The starting design is a 123-residue nanobody with no settled place on its target, the protein-L-isoaspartate O-methyltransferase of Gammaproteobacteria: the model cannot say with confidence how the two meet. All structures and outcomes here are computed predictions, plausible but untested by experiment.

The target sequence is: MQLEHARQRMIYHQIRPWDVSDNRVLETLASVPRERFVPEQFRELAFADTAIPLPCDQTMLKPVIEGRMLQNLDIRQDNKVLVIGTGSGFLTACVARLGGQVISIDIHRELVEIAAAKLADEQIHNVELRTEDYNDFHASSRFDRILVAGSMPIFDARLPEWLQPGGKLVMITGEAPAMEVELVSRDENSYKREILFETVVQSLENVATPEEFKF

The nanobody starts as: QVQLVETGGGLVQAGGSLRLSCAASGSTDRIAIIGWFRQAPGKEREFVATIWWDGLLPYYADSVKGRFTISRDNGKNMVYLQMHSLKPEDTAIYYCAAEDVGSADEEDGFAYWGQGTQVTVSS

In silico complex, binder last:
Amino acid sequence: MQLEHARQRMIYHQIRPWDVSDNRVLETLASVPRERFVPEQFRELAFADTAIPLPCDQTMLKPVIEGRMLQNLDIRQDNKVLVIGTGSGFLTACVARLGGQVISIDIHRELVEIAAAKLADEQIHNVELRTEDYNDFHASSRFDRILVAGSMPIFDARLPEWLQPGGKLVMITGEAPAMEVELVSRDENSYKREILFETVVQSLENVATPEEFKF
Amino acid sequence: QVQLVETGGGLVQAGGSLRLSCAASGSTDRIAIIGWFRQAPGKEREFVATIWWDGLLPYYADSVKGRFTISRDNGKNMVYLQMHSLKPEDTAIYYCAAEDVGSADEEDGFAYWGQGTQVTVSS
């Protein structure tokens, strides 16, 4: 089957060579049907090494970035996970296969509604989707893991406060052309930031920028 | 320059079992993904199962899930397809096929093909 072969080629040739070796992540990427999360007019690009356009002028991350973020986040089956930037729903589906309870938020209602339908079609039921600006988000409890699926020019120190002690988040900070994917690990009273790799991705909406503070 | 030779085909009654073998020779370090395809008379060739050459990530067509198992002998250049609960619709020529590690330059991805082995399932 051409789709299954294309999926295996994506994982083998695009993702695994870039330090994605965790079999749980590889198996998840193999079992979640990425082509069903891509808009129909771009379905032939589902396995291409490119950012795929979504409604609302948004984009999907490249497969290699998705794989590397999932691996470094180290999601466990009993984890409660927050995904900021639902987008297509693909990363949310992957997170749901790796973890326990997932909350996934996006500012765009259209994207949330599309993702909800796709997750239901895939029989993924451990996800609560919300249409919400992350600036207005109220965490009623802390999370074991947080995945931020778009960039932020300025590090947002609120995000580590939403983690349990021992929790981790993966986020992308900075501006083109030099954004950094970061792992943030929380202990009891502090957190540590570690730069994983460089990339360029679309920014989340309504995030702080350096230009907002010029005088 | 990879050669693939299938063996183990034959006639079997419905509900029976059969094990296909694929022996790889030549530049086997060029193999990335390897697997099985089948073609019934008058039909298009269809995917059956694949596995990475290092033994990871077995994958199956929906029509064979739970009945067929693909495996690789880590110490040998062999790939196996263990078939159980065979049905008349499994009757086909079964081909071993492999992707080259440089397949990003290949149109179809599967550069190496065996000659095929006939499997016939009688009712």

Residues are numbered sequentially along each chain, without an antibody numbering scheme. Every mutation is in the nanobody, and each round builds on the best design so far and is compared with it.

What happens with Leu57→Ile in CDR2, plus Ala104→Pro and Phe110→Asp in CDR3? The variant is inferior by the score. It has no reliable placement either, so contacts cannot explain the result.

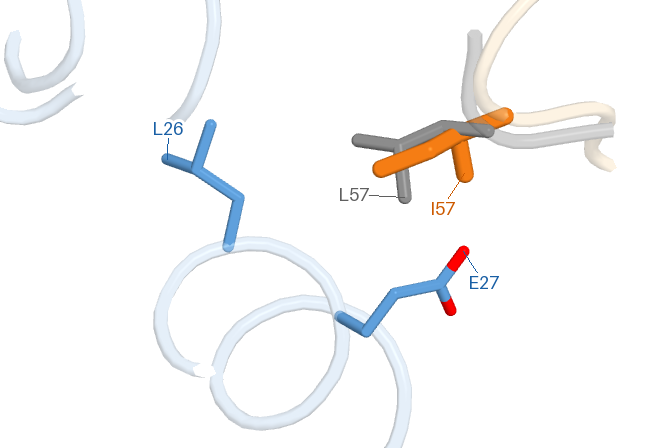
Leu57→Ile beside target Leu26 and Glu27, with the old side chain in gray, the new one in orange and target residues in blue. Here and below, any dashes link polar atoms that lie close in one sampled model; the description keeps to bonds found in a majority of the models.

How does CDR3 take Glu99→Met, Val101→Phe and Phe110→Ser? This design is predicted to bind worse. It gives up a charge and relocates an aromatic ring, and its position remains uncertain.

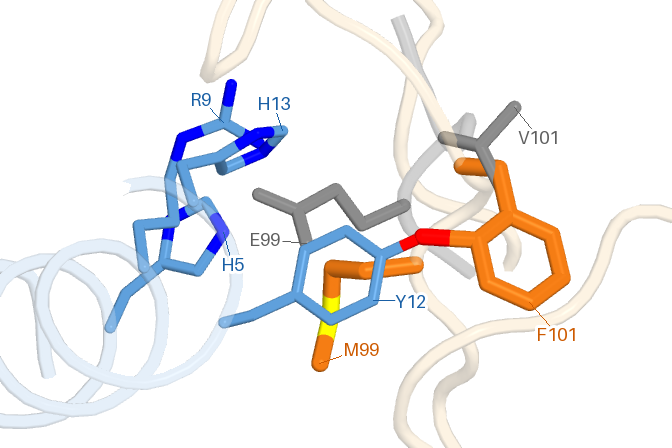
Glu99→Met and Val101→Phe with target His5, Arg9, Tyr12 and His13.

What about Glu99→Ser with Glu106→Val? The pair is inferior by the score. CDR3 loses two negative charges, but there is no dependable interface in which to trace the effect.

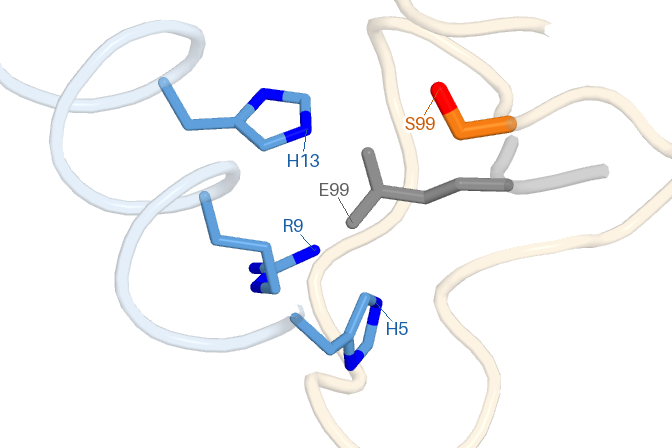
Glu99→Ser with target His5, Arg9 and His13.

Where do Trp52→Ile, Asp54→Tyr and Phe110→Ala lead? Predicted binding is worse. Two large rings go and CDR2 trades an acid for a new ring, with the nanobody still unplaced.

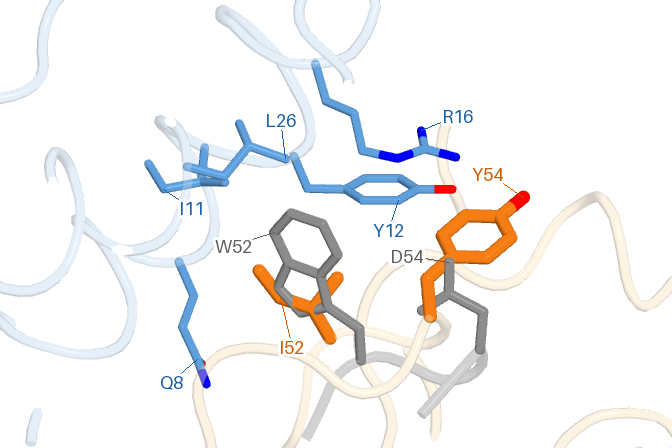
Trp52→Ile and Asp54→Tyr with target Gln8, Ile11, Tyr12, Arg16 and Leu26.

And Trp52→Ser, Leu57→Thr and Phe110→Tyr? By the score, this set is inferior to the start. All three add a hydroxyl group, but no trustworthy contacts emerge.

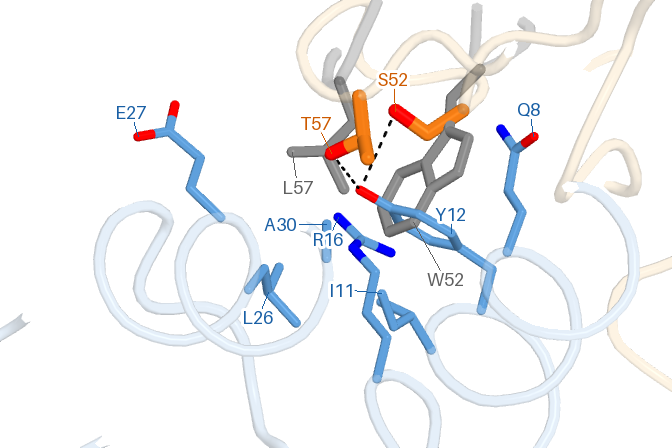
Trp52→Ser and Leu57→Thr near target Gln8, Ile11, Tyr12, Arg16 and Leu26.

What do the larger side chains of Thr50→Trp, Leu57→Arg and Ala104→Tyr bring? The design is predicted to bind worse. Its orientation is unresolved, so crowding cannot be told from other causes.

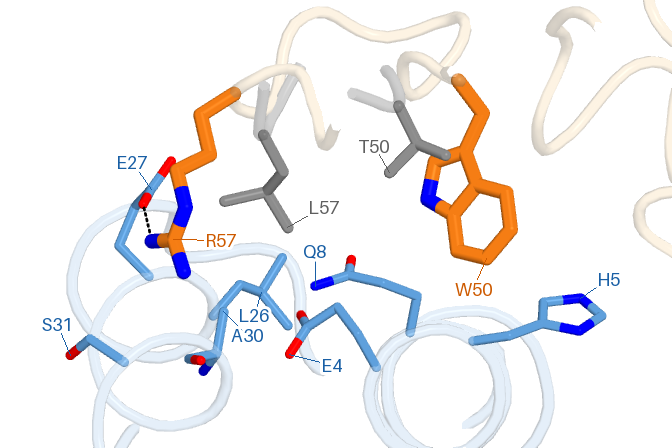
Leu57→Arg and Thr50→Trp near target His5, Gln8, Leu26 and Glu27.

How does Ala32→Met in CDR1 fare alongside Glu99→Asn and Ala104→Lys? The combination is inferior by the score. CDR3 becomes less negative, and again there is no firm pose to interpret.

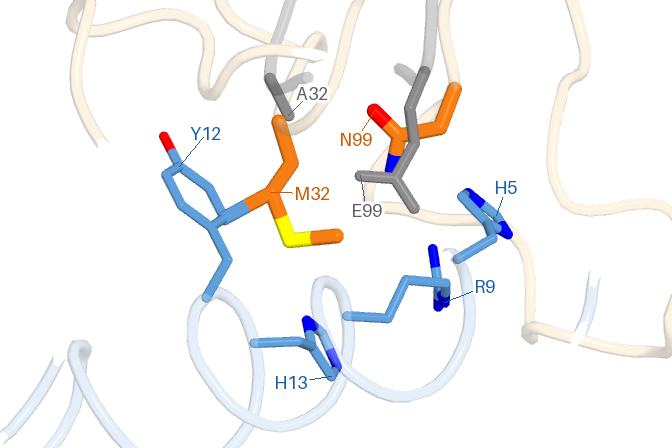
Glu99→Asn and Ala32→Met with target His5, Arg9, Tyr12 and His13.

What comes of Leu57→Val, Tyr59→Asn and Glu99→Leu? This variant is predicted to bind worse, for reasons its uncertain placement leaves open. The start remains the best design so far.

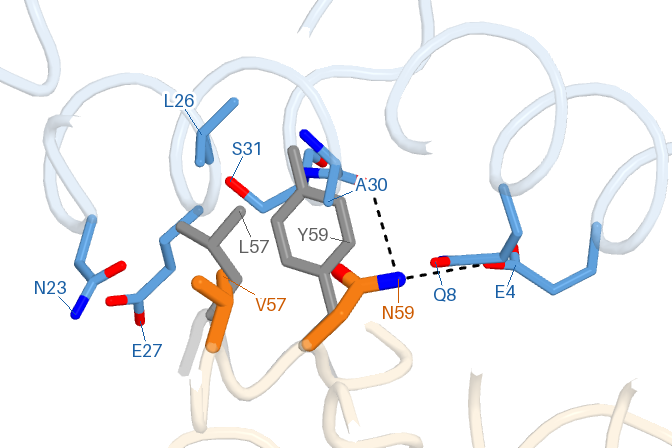
Tyr59→Asn and Leu57→Val near target Glu4, Gln8, Leu26 and Ala30, with the old binder laid onto the new pose.

What happens when Tyr59→Leu in CDR2 is paired with Val101→Glu in CDR3? The design is superior by the score, and both mutations are carried forward. The nanobody now has a defined position against the helices near the target's N-terminus. Its Leu59 rests on target Gln8 and Ala30, while its Glu101 lies against target Tyr12 and hydrogen-bonds to it. A compact hydrophobic side chain plausibly suits the small alanine, and a carboxylate gives tyrosine a polar partner that valine cannot. Because the mutations arrive together, neither can take the credit alone.

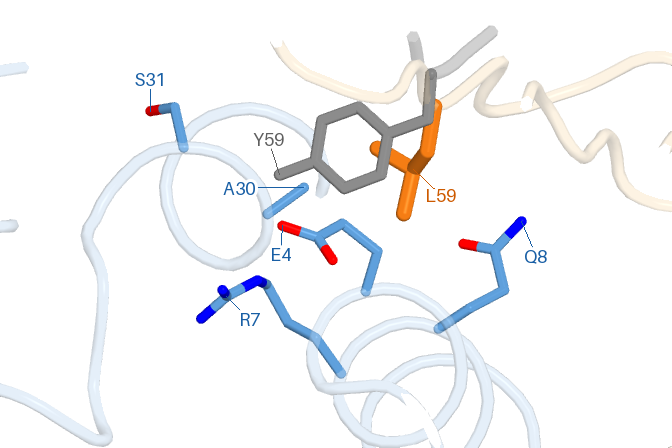
Tyr59→Leu with target Glu4, Arg7, Gln8, Ala30 and Ser31.

What does Phe110→Leu do by itself? It is predicted to bind far better and joins the best design so far. Both the old ring and the new leucine touch target His5, so the contact changes lie elsewhere. The nanobody's framework residue Phe47 gains contact with target Gln2 and His5, while the backbone of its Ala104 loses a hydrogen bond to target Arg9. The likely reading is that leucine keeps a nonpolar surface against the histidine while leaving room for the framework to close in.

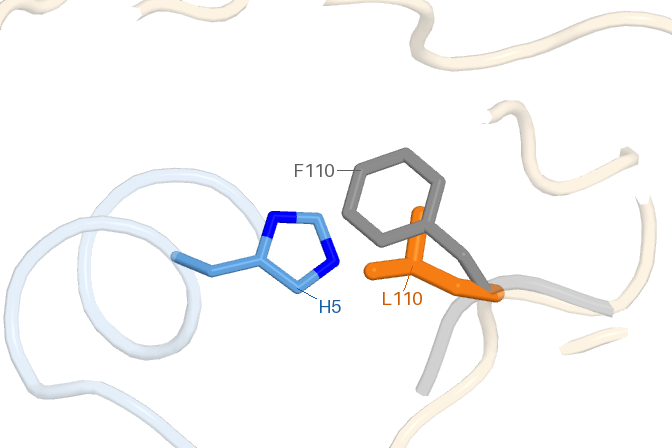
Phe110→Leu beside target His5.

How does CDR2 respond to Trp52→Phe, Leu56→Thr and Leu57→Ile? The result is superior by the score, and all three are kept. The nanobody's Phe52 still covers target Gln8, Ile11, Tyr12 and Arg16, though it gives up tryptophan's hydrogen bond to Gln8 and its reach to Leu26. Ile57 keeps the backbone hydrogen bond to target Gln8 and the contact with Leu26, trading Ile11, Glu27 and Ala30 for Asn23. Position 56 only grazes the target, before and after.

Nearby, the salt bridge to target Arg16 passes from the nanobody's Glu101 to its Asp54, and its Leu59 picks up target Glu4 and Arg7. The gain may come from the loop settling differently as a whole. Leu57→Ile also featured in the first round's inferior variant, a reminder that a group's outcome says little about each member.

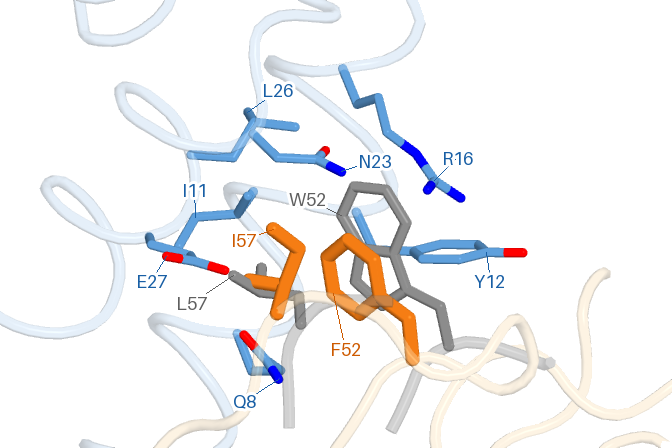
Trp52→Phe and Leu57→Ile with target Gln8, Ile11, Tyr12, Arg16, Asn23, Leu26 and Glu27.

What follows from Thr56→Asp, Leu59→Tyr and Glu101→Tyr? Predicted binding is far worse. The nanobody loses its defined position, and with it Leu59's fit among target Glu4, Arg7, Gln8 and Ala30 and Glu101's hydrogen bond to target Tyr12. These are the two positions that changed when a pose first appeared, which suggests that at least one helps hold it, although the new charge at 56 could also contribute.

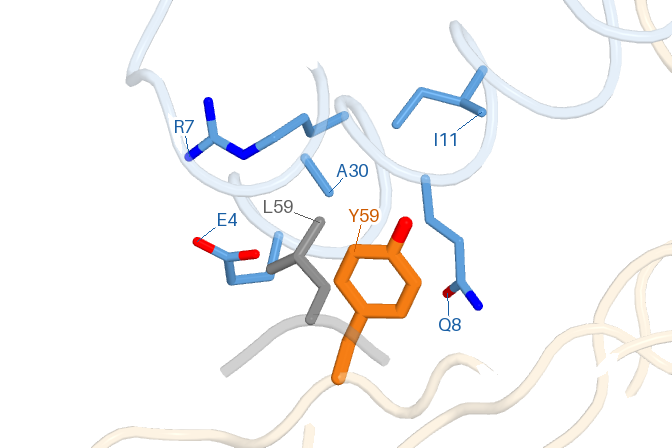
Leu59→Tyr with target Glu4, Arg7, Gln8, Ile11 and Ala30.

What is the effect of Phe52→Tyr, Asp100→Asn and Ser103→Gly? The variant is far inferior by the score. The nanobody's Tyr52 gains a hydrogen bond to the backbone of target Tyr12 but loses contact with Ile11. Position 100 loses its faint touch on target His13. Glycine at 103 keeps the backbone hydrogen bond to target Arg9 but lacks the hydroxyl for serine's second one.

Further along CDR3, Ala104 leaves target His13, and the backbones of Glu106 and Glu107 release target Arg9. A more flexible loop could explain this loosening, though the three mutations are not separated.

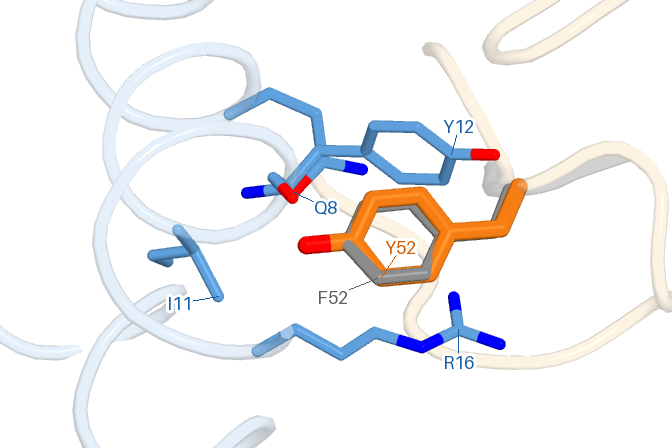
Phe52→Tyr with target Gln8, Ile11, Tyr12 and Arg16.

What if two CDR2 side chains are trimmed, with Ile51→Ala and Ile57→Ala? The design is predicted to bind far worse, and its placement becomes uncertain. The nanobody's Ile57 had lain against target Asn23 and Leu26, with its backbone bonded to Gln8, whereas Ile51 only brushed Gln8. Alanine offers much less hydrophobic surface, so the loss may reflect poorer packing on the target, weaker support within the nanobody, or both.

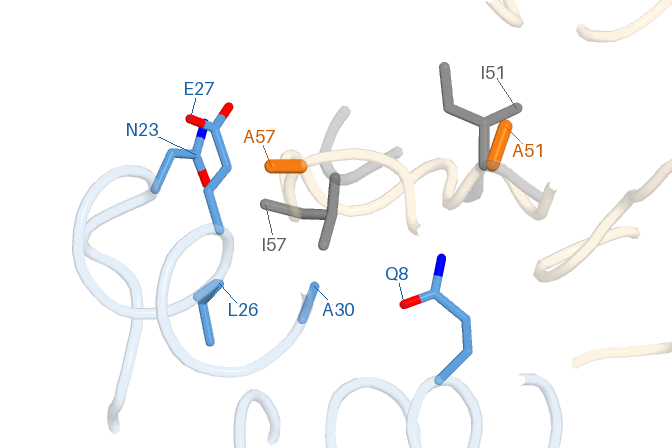
Ile57→Ala and Ile51→Ala near target Gln8, Asn23 and Leu26, with the variant laid onto the earlier design's pose.

How does Phe52→Leu fare on its own? By the score, it is far inferior. Leucine still meets target Gln8, Tyr12 and Arg16 but misses Ile11. The nanobody's Ile33, Phe37 and Phe47 all lose target His5, while its Ala104 regains a backbone hydrogen bond to target Arg9. With only one mutation involved, this is good evidence that position 52 helps seat the wider interface, probably through a broad ring that reaches Ile11. Tryptophan and phenylalanine both make that contact, whereas tyrosine does not, so being aromatic may not be enough.

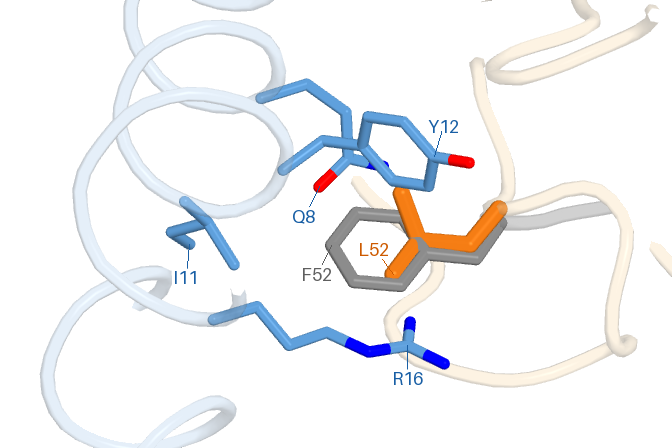
Phe52→Leu with target Gln8, Ile11, Tyr12 and Arg16.

Where do Asp54→Ser, Asp100→Gly and Ser103→Gly take the design? It is predicted to bind far worse. Neutral serine at 54 cannot keep the salt bridge to target Arg16, and the nanobody's Phe52 loses that arginine too. Position 103 forfeits both hydrogen bonds to target Arg9, position 100 still just skims target His13, and the nanobody's Ile33 and Phe37 come off target His5. Weakening the hold on two arginines at once is a plausible cause.

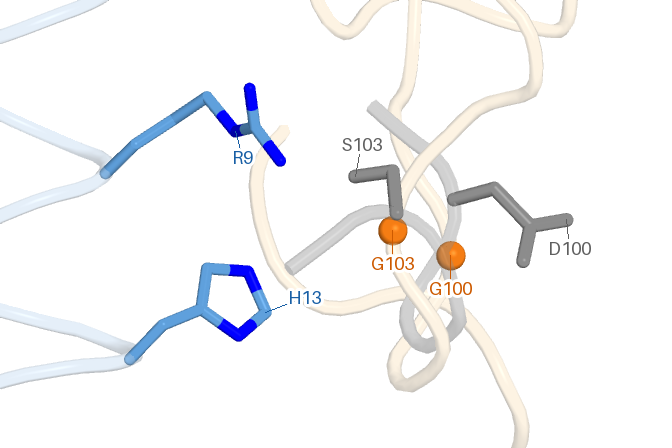
Ser103→Gly and Asp100→Gly with target Arg9 and His13.

What do Ile51→Thr, Glu107→Val and Leu110→Gln do together? They give a design that is far inferior by the score. Position 51 stays at the fringe of target Gln8, but Val107 loses the backbone hydrogen bond to target Arg9, perhaps because the loop shifts. Polar Gln110 makes no lasting target contact, and the nanobody's Ile33, Phe37 and Phe47 also leave target His5. The nonpolar cluster around that histidine appears to come apart.

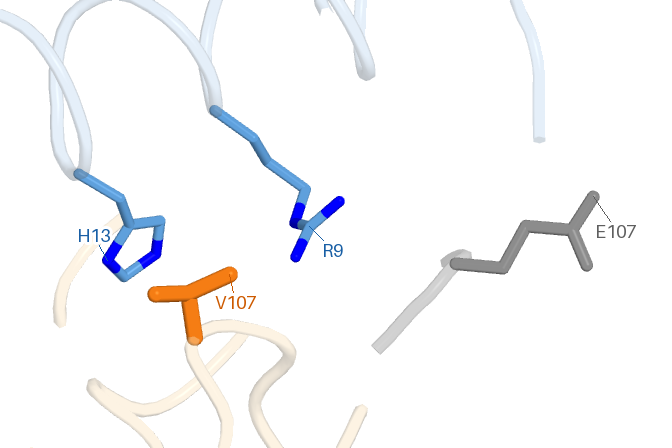
Glu107→Val with target Arg9 and His13, with the old binder laid onto the new pose.

What about Gly109→Trp with Leu110→Asn? The pair is predicted to bind far worse. Glycine had only skirted target Arg9, and the new tryptophan lies against target His5, but Asn110 holds no steady contact. The nanobody's Ile33 and Phe47 lose His5, and its Leu59 loses target Arg7. Asparagine is close to leucine in size, so its polarity may be the problem, though the bulky tryptophan could equally be displacing its neighbours.

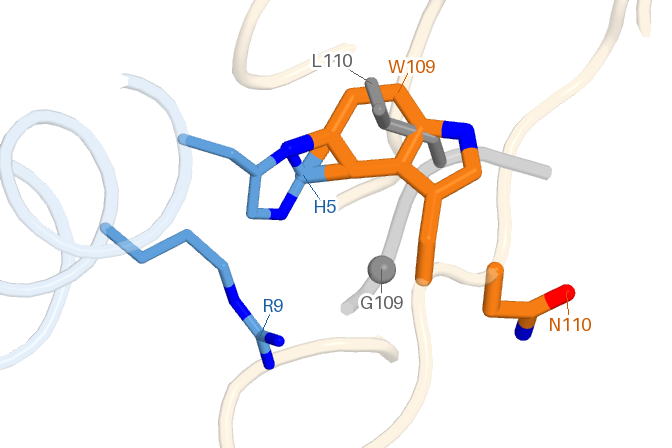
Gly109→Trp and Leu110→Asn with target His5 and Arg9.

The best design overall comes from round 11 and carries Trp52→Phe, Leu56→Thr, Leu57→Ile, Tyr59→Leu, Val101→Glu and Phe110→Leu. It is predicted to bind far better than the start, with a confidently modelled interface.

Its sequence is: QVQLVETGGGLVQAGGSLRLSCAASGSTDRIAIIGWFRQAPGKEREFVATIFWDGTIPLYADSVKGRFTISRDNGKNMVYLQMHSLKPEDTAIYYCAAEDEGSADEEDGLAYWGQGTQVTVSS

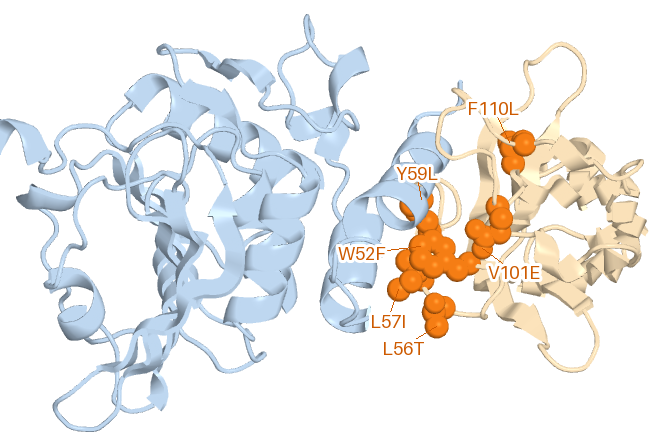
The whole final complex, with the target in pale blue, the binder in pale orange and the side chains that differ from the start as orange spheres.

For this target, the predictions favor a binder that covers the helix running through His5, Gln8, Arg9, Tyr12 and Arg16, combining fitted nonpolar side chains with acidic and hydrogen-bonding partners. The clearest preferences, each backed by a single mutation, are leucine over phenylalanine at nanobody position 110 and phenylalanine over leucine at 52. Leu110 joins Ile33, Phe37 and Phe47 around target His5, while Phe52 spans target Gln8, Ile11, Tyr12 and Arg16. With less direct evidence, the predictions favor medium-sized hydrophobic residues at 57 and 59, facing target Leu26 and Ala30 respectively.

On the polar side, the favored design pairs its Asp54 with target Arg16, Glu101 with Tyr12, and Thr50 and the Ile57 backbone with Gln8. Its framework Asp62 forms a salt bridge with target Arg36. CDR3 surrounds target Arg9 with a salt bridge from Glu99 and hydrogen bonds from Ser103 and the backbone of residues 106 to 108, while Glu99 also bonds to target His5 and His13.

The predictions argue against leucine at 52 and a return to phenylalanine at 110. More tentatively, since these changes come only in groups, they disfavor polar residues at 110, tyrosine at 52, 59 or 101, alanine at 51 and 57, glycine at 103, and removing the acids that face the target's arginines.